Variants of an antibody Fv against a MerR family regulator

The target was a MerR family transcriptional regulator from Sporosarcina.

Target sequence: MGKDKLRIGELADIAGVSKRTIDYYTNLNLLKPSRSDTGYRLFELSDVEQLDKISHLKGKGFSLEEINEKLAFPDTSEQVLEKALLVKSNLQELLVLLKRAERENSSIKESITHDTLPVIQALLQLLV

Starting Fv, numbered sequentially along each chain: VH: QVQLVQSGAEVKKPGASVKVSCKASGYDINTQNIHWVRQAPGQGLEWMGRIYPEYAVTKYAPRLQDRVTMTRDTSTSTVYMELSSLRSEDTAVYYCARLGLSSEDPEENKAYWGQGTTVTVSS VL: DVVMTQSPLSLPVTLGQPASISCKSSQSVVDVFGENLLNWFQQRPGQSPRRLIYKASNRDSGVPDRFSGSGSGTDFTLKISRVEAEDVGVYYCMQYRFLPYTFGQGTRLEIK

Computed backbone of the complex, before any changes:
Amino acid sequence: MGKDKLRIGELADIAGVSKRTIDYYTNLNLLKPSRSDTGYRLFELSDVEQLDKISHLKGKGFSLEEINEKLAFPDTSEQVLEKALLVKSNLQELLVLLKRAERENSSIKESITHDTLPVIQALLQLLV
Amino acid sequence: QVQLVQSGAEVKKPGASVKVSCKASGYDINTQNIHWVRQAPGQGLEWMGRIYPEYAVTKYAPRLQDRVTMTRDTSTSTVYMELSSLRSEDTAVYYCARLGLSSEDPEENKAYWGQGTTVTVSS
Amino acid sequence: DVVMTQSPLSLPVTLGQPASISCKSSQSVVDVFGENLLNWFQQRPGQSPRRLIYKASNRDSGVPDRFSGSGSGTDFTLKISRVEAEDVGVYYCMQYRFLPYTFGQGTRLEIK
Repeated sequence: MGKDKLRIGELADIAGVSKRTIDYYTNLNLLKPSRSDTGYRLFELSDVEQLDKISHLKGKGFSLEEINEKLAFPDTSEQVLEKALLVKSNLQELLVLLKRAERENSSIKESITHDTLPVIQALLQLLV
Repeated sequence: QVQLVQSGAEVKKPGASVKVSCKASGYDINTQNIHWVRQAPGQGLEWMGRIYPEYAVTKYAPRLQDRVTMTRDTSTSTVYMELSSLRSEDTAVYYCARLGLSSEDPEENKAYWGQGTTVTVSS
Repeated sequence: DVVMTQSPLSLPVTLGQPASISCKSSQSVVDVFGENLLNWFQQRPGQSPRRLIYKASNRDSGVPDRFSGSGSGTDFTLKISRVEAEDVGVYYCMQYRFLPYTFGQGTRLEIK
């Protein structure tokens, strides 16, 4: 059973906010859940980060209307930083898994070298 | 009957790392955030971060985010806090806690704290 | 970060008399629905903290009714109507509206 999708109660628990807050932000289109086959709203783990962004911007004094605009049209720097955080998280997980694979079996390293390493190398060239 | 039991005291040198465990019993650890809070000798409480164990979703205090890592092992109902590059000012009692901050269910809204783990950093 | 400022930091009280502890936040900790995202904790000597009050004014189960919380927005108060010997300890307010969550400096309550 995949856990890519969250009901409102699970999102509330994970993000540390009330279901009422999530409902309110959904009605303002700051969150955009999908629907299950039976009509329940389904959220994603990425909505935790969206809630944190909204809270951060509220702390800076932005109105929810201003927040909606900033999140709909992020500048290039904000997009790059957002993607960098996702890459960091995935790289941290990959490091753990590779250390386990190194102890158990080394054949996975060839798959990663073929498919992933060229992308990592290209990123490093852009950043240096 | 909810209980959080932490690992024992640690003595470390500057530059080392420490990993403190917090084992939960009496409830399903996957249903709530576990927070870490520390207290230096004679000082107040400092929130370090939280982990939602089911999905390993973490949030860290910005002052510590470069040095703190929170993990879990759901099969043993245990969460961990690791603090690296230790300094003398990291000497503190470290608490894990279930704070019930977002729950409206009276039983899940209750707060529970571990007994604390003393970490001493000295050269 | 939201700064939480408690006063007084040291509170000697005669047994049986009232005590009052102030907590002020550097910005509002009320959500859009009017809920104050502020808790009060008690830490007795040598013990882990214990929550007394949640959402500014709601007493936890098992907490004596001599404890009460009030306030809204940025100004909060914890009151003990009649201090007992078991109330000795340090009291903390904590806000959880904004990350990182932050505590007040603590108020040490002592029997004089």

All structures and changes in binding described here were predicted by computation, not measured.

Mutant 1. The VH p.Arg50Met variant showed reduced predicted binding compared with the starting design. In CDR-H2, Arg50 had formed a hydrogen bond to the backbone of target Ala15. Methionine's side chain cannot donate such a bond, which may explain why the mutant could not be placed reliably on the target. The starting design remained the incumbent, the best design so far.

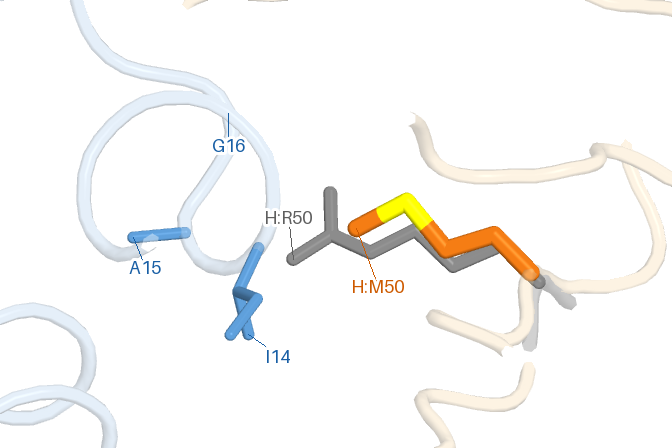
VH p.Arg50Met beside target Ile14, Ala15 and Gly16, with the old side chain gray, the new one orange and target residues blue. Only one of the repeated predictions is pictured each time, with dashes for its possible hydrogen bonds; the text goes by what most predictions agree on, which may be fewer bonds.

Mutant 2. One would expect the variant combining VL p.Gln27Thr and VL p.Leu99His to bind more weakly than the incumbent. Gln27 in CDR-L1 had only grazed target Gly59, as had Leu99 in CDR-L3 target Asp52. The mutant's position on the target was uncertain, and such faint contacts did not reveal which replacement was responsible. Neither was kept.

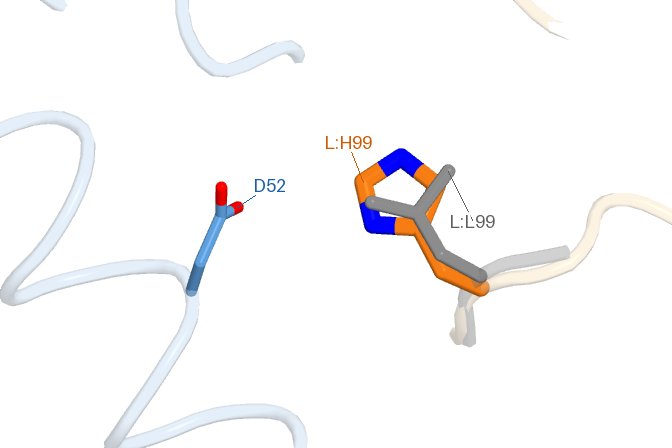
VL p.Leu99His beside target Asp52.

Mutant 3. VH p.Tyr52Phe and VH p.Ser102Val were tried together; modelled binding dropped. Tyr52 in CDR-H2 had rested against target Asp13 and Ile14, and Ser102 in CDR-H3 against target Gly16 and Val17. Each replacement removed a hydroxyl, but their effects could not be separated, and no dependable complex emerged. The incumbent stayed.

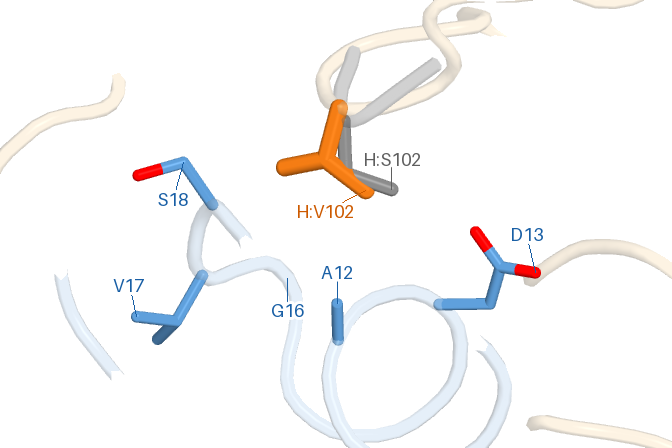
VH p.Ser102Val with target Ala12, Asp13, Gly16, Val17 and Ser18.

Mutant 4. The VH p.Tyr55Leu variant showed weaker computed binding. This CDR-H2 tyrosine had lain against target Lys3, Leu6, Ile14 and Leu45 while hydrogen bonding to target Glu10. Leucine is hydrophobic but offers neither the broad ring nor the hydroxyl, a likely reason the mutant found no convincing fit. It was discarded.

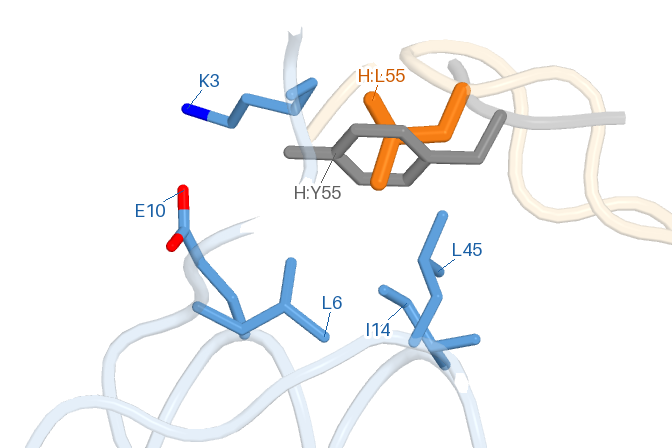
VH p.Tyr55Leu with target Lys3, Leu6, Glu10, Ile14 and Leu45.

Mutant 5. The VH p.Thr31Tyr variant was expected to bind less tightly than the incumbent. Thr31 in CDR-H1 had merely brushed target Asp13. A bulky ring may have been hard to accommodate there, but without a trustworthy model of the complex the cause remained unclear. Threonine was retained.

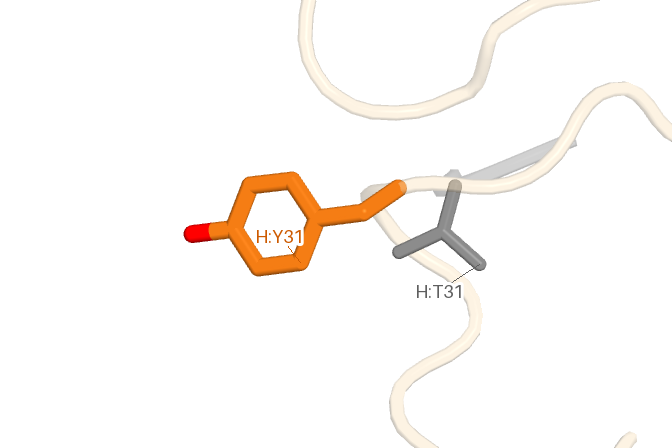
VH p.Thr31Tyr, with no target residue near enough to be drawn.

Mutant 6. VL p.Phe33Met was tried; modelled binding rose sharply. Like the phenylalanine, this CDR-L1 methionine lay against target Arg20, Thr21 and Tyr24. Nearby, VL Val32 gained contact with target Thr21 and Tyr25, and VL Glu35 formed a salt bridge with target Arg20, although VH Tyr55 lost touch with target Lys3. The slimmer, more flexible side chain probably let the loop settle closer to this helical surface. The mutant became the incumbent.

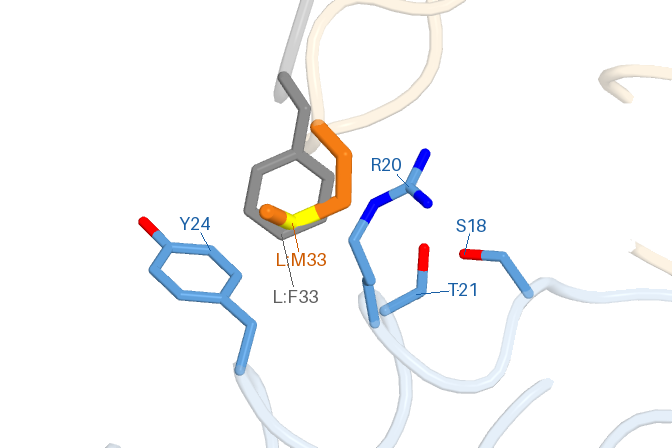
VL p.Phe33Met with target Ser18, Arg20, Thr21 and Tyr24.

Mutant 7. The VL p.Leu99Ile variant showed reduced predicted binding. Leucine's marginal contact with target Asp52 gave way to no persistent target contact, and VH Lys59 lost its salt bridge with target Glu49. Branching closer to the backbone may have disturbed neighbouring residues, suggesting that shape mattered even at this peripheral position. Leucine stayed.

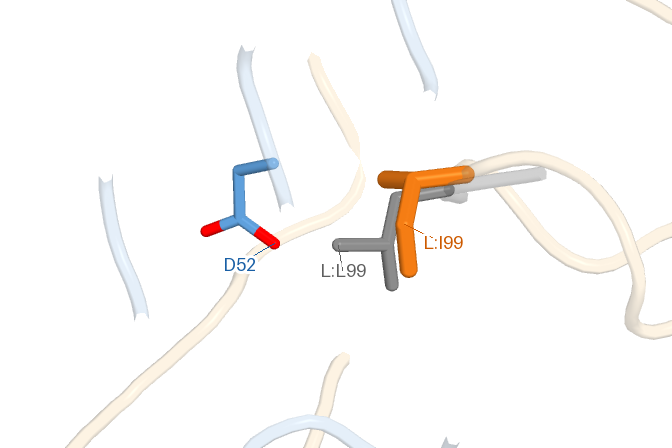
VL p.Leu99Ile beside target Asp52.

Mutant 8. One would expect the VL p.Val32Tyr variant to bind far more weakly than the incumbent. The CDR-L1 valine had nestled against target Thr21, Tyr24 and Tyr25, whereas the mutant had no well-defined binding position. Tyrosine was probably too large for that space, and it was not carried forward.

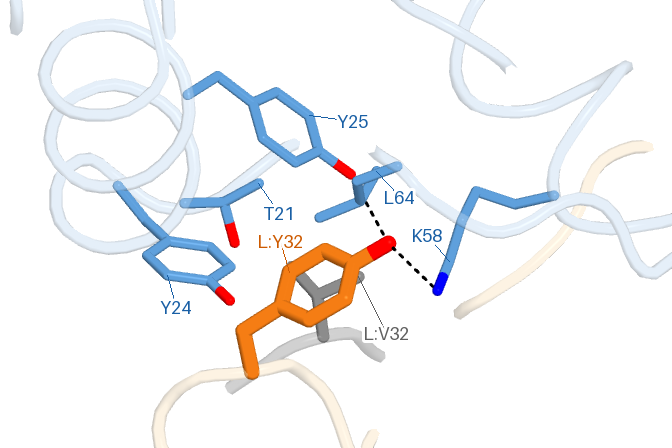
VL p.Val32Tyr with target Thr21, Tyr24, Tyr25, Lys58 and Leu64.

Mutant 9. VH p.Ser102Val was tried with VL p.Val30Gln; modelled binding rose. Like serine, VH Val102 met the target loop at Gly16 and Val17, perhaps offering it a better nonpolar surface, and nearby VH Glu104 gained a salt bridge with target Lys19. VL position 30, in CDR-L1, made no lasting target contact before or after, but could have acted indirectly, so neither replacement could be credited alone. Both entered the incumbent. The result cast suspicion on VH p.Tyr52Phe in mutant 3, although the backgrounds differed.

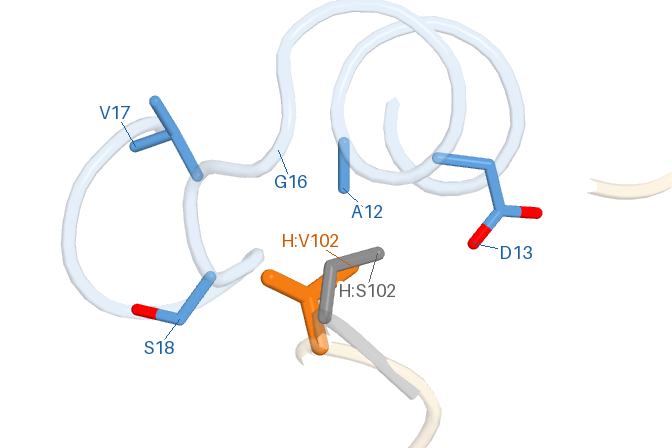
VH p.Ser102Val beside target Ala12, Asp13, Gly16, Val17 and Ser18.

Mutant 10. The variant carrying VH p.Thr58Val and VH p.Glu104Asp showed essentially unchanged predicted binding. Neither residue at CDR-H2 position 58 engaged the target consistently. In CDR-H3, aspartate preserved glutamate's salt bridge with target Lys19, suggesting that charge mattered more than length there. The incumbent was retained.

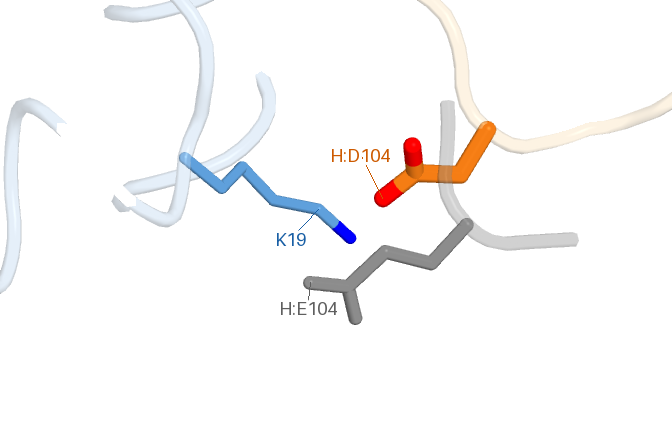
VH p.Glu104Asp beside target Lys19.

Mutant 11. The VH p.Glu54Lys variant was expected to bind more tightly than the incumbent. The CDR-H2 glutamate had placed a negative charge close to target Glu10. Lysine formed a salt bridge with that residue instead, and neighbouring VH Tyr55 gained contact with target Asp4. Turning repulsion into attraction was the likely benefit, and this mutant became the incumbent.

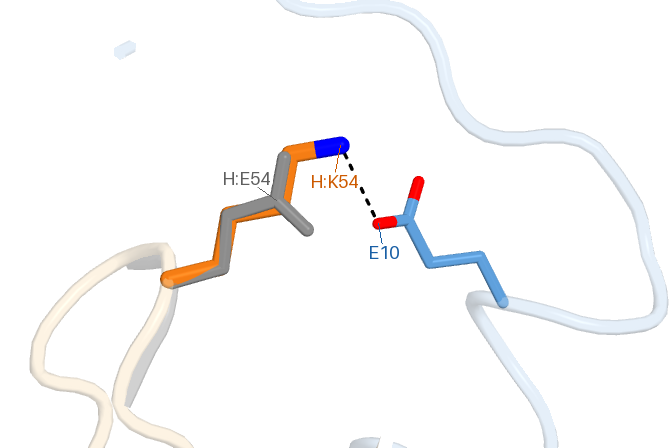
VH p.Glu54Lys beside target Glu10.

Mutant 12. VH p.Tyr52Leu was tried; modelled binding fell steeply. Tyrosine had covered target Asp13 and Ile14, but with leucine no reliable arrangement was found. A branched aliphatic side chain apparently could not stand in for the flat phenolic ring against this helix. The replacement was rejected.

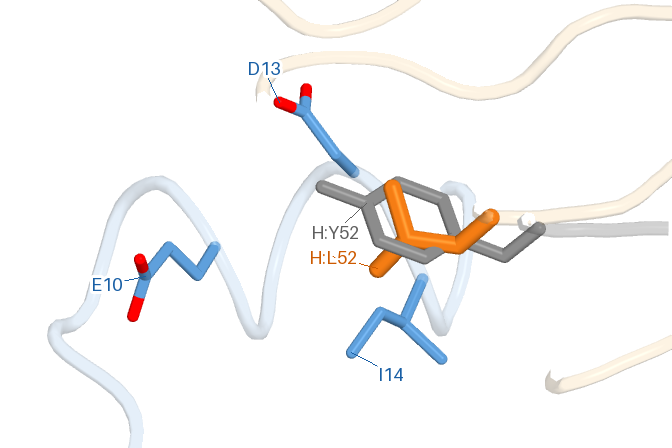
VH p.Tyr52Leu with target Glu10, Asp13 and Ile14.

Mutant 13. The variant combining VH p.Asn33Val and VH p.Tyr52Ala showed greatly reduced predicted binding. Asn33 in CDR-H1 had hydrogen bonded to the backbone of target Asp13 and Ile14, residues that valine only skimmed. Alanine kept the tyrosine's contact with target Ile14 but not with Asp13. VH Tyr55 also lost its hydrogen bond and packing with target Glu10, and VH Glu104 its salt bridge with target Lys19. The loss could not be apportioned between the replacements, and neither was kept.

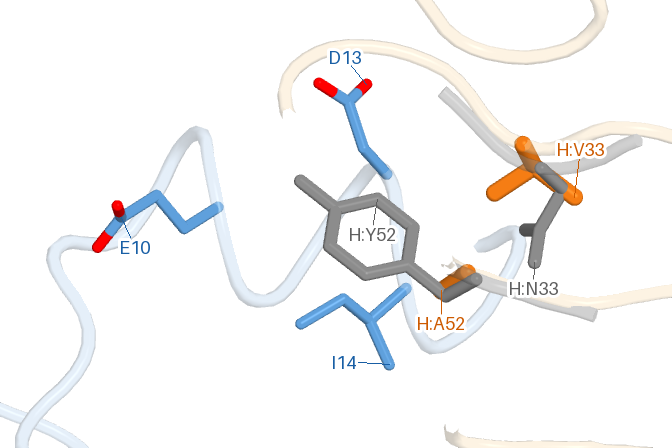
VH p.Tyr52Ala and VH p.Asn33Val with target Glu10, Asp13 and Ile14.

Mutant 14. One would expect the VH p.Tyr52Pro variant to bind far more weakly than the incumbent. The ring that had met target Asp13 and Ile14 was gone, and the complex could not be modelled with confidence. Lost packing was a plausible cause, perhaps compounded by proline's constraint on the backbone. The incumbent stood.

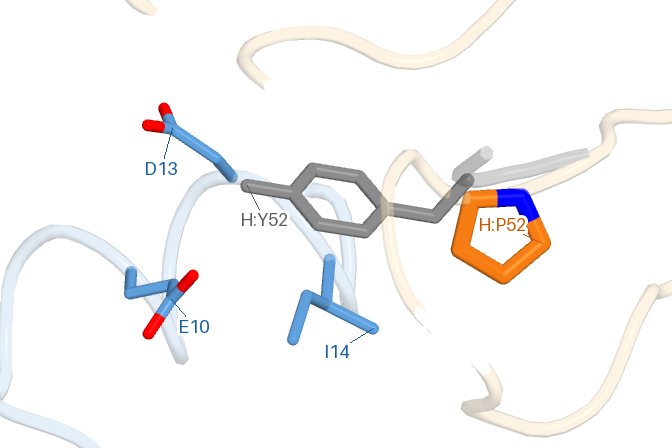
VH p.Tyr52Pro laid onto the earlier design's pose, with target Glu10, Asp13 and Ile14.

The best design overall was mutant 11, which carried VH p.Glu54Lys, VH p.Ser102Val, VL p.Val30Gln and VL p.Phe33Met. Its predicted binding was far better than that of the start, and its interface was modelled with confidence.

Final Fv: VH: QVQLVQSGAEVKKPGASVKVSCKASGYDINTQNIHWVRQAPGQGLEWMGRIYPKYAVTKYAPRLQDRVTMTRDTSTSTVYMELSSLRSEDTAVYYCARLGLVSEDPEENKAYWGQGTTVTVSS VL: DVVMTQSPLSLPVTLGQPASISCKSSQSVQDVMGENLLNWFQQRPGQSPRRLIYKASNRDSGVPDRFSGSGSGTDFTLKISRVEAEDVGVYYCMQYRFLPYTFGQGTRLEIK

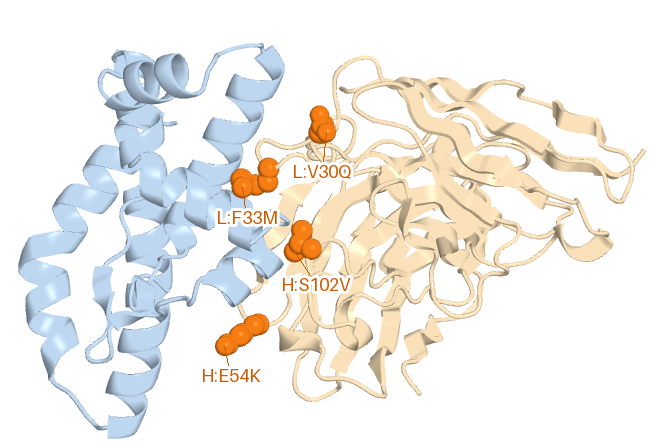
The whole final complex, with the target pale blue, the binder pale orange and side chains that differ from the start as orange spheres.

Against this target, the predictions favored a VH surface built around the stretch from target Glu10 to Val17. VH Asn33 and Arg50 supplied hydrogen bonds to the backbone, VH Tyr52 and Tyr55 supplied aromatic packing, and VH Val57 and Val102 added small nonpolar contacts. In VL, they favored compact Val32 and flexible Met33 against the helix around target Thr21 and Tyr24, while Phe98 lay against target Lys58 and Gly59.

The favored design also matched charges: VH Lys54 with target Glu10, VH Lys59 with target Glu49 and Asp52, an acid at VH 104 with target Lys19, and VL Glu35 with target Arg20. A possible repulsion between VH Glu108 and target Asp13 remained untested. The predictions argued against an acid at VH 54, large rings at VH 31, VL 32 or VL 33, and giving up VH Arg50, Tyr52, Tyr55 or VL Leu99.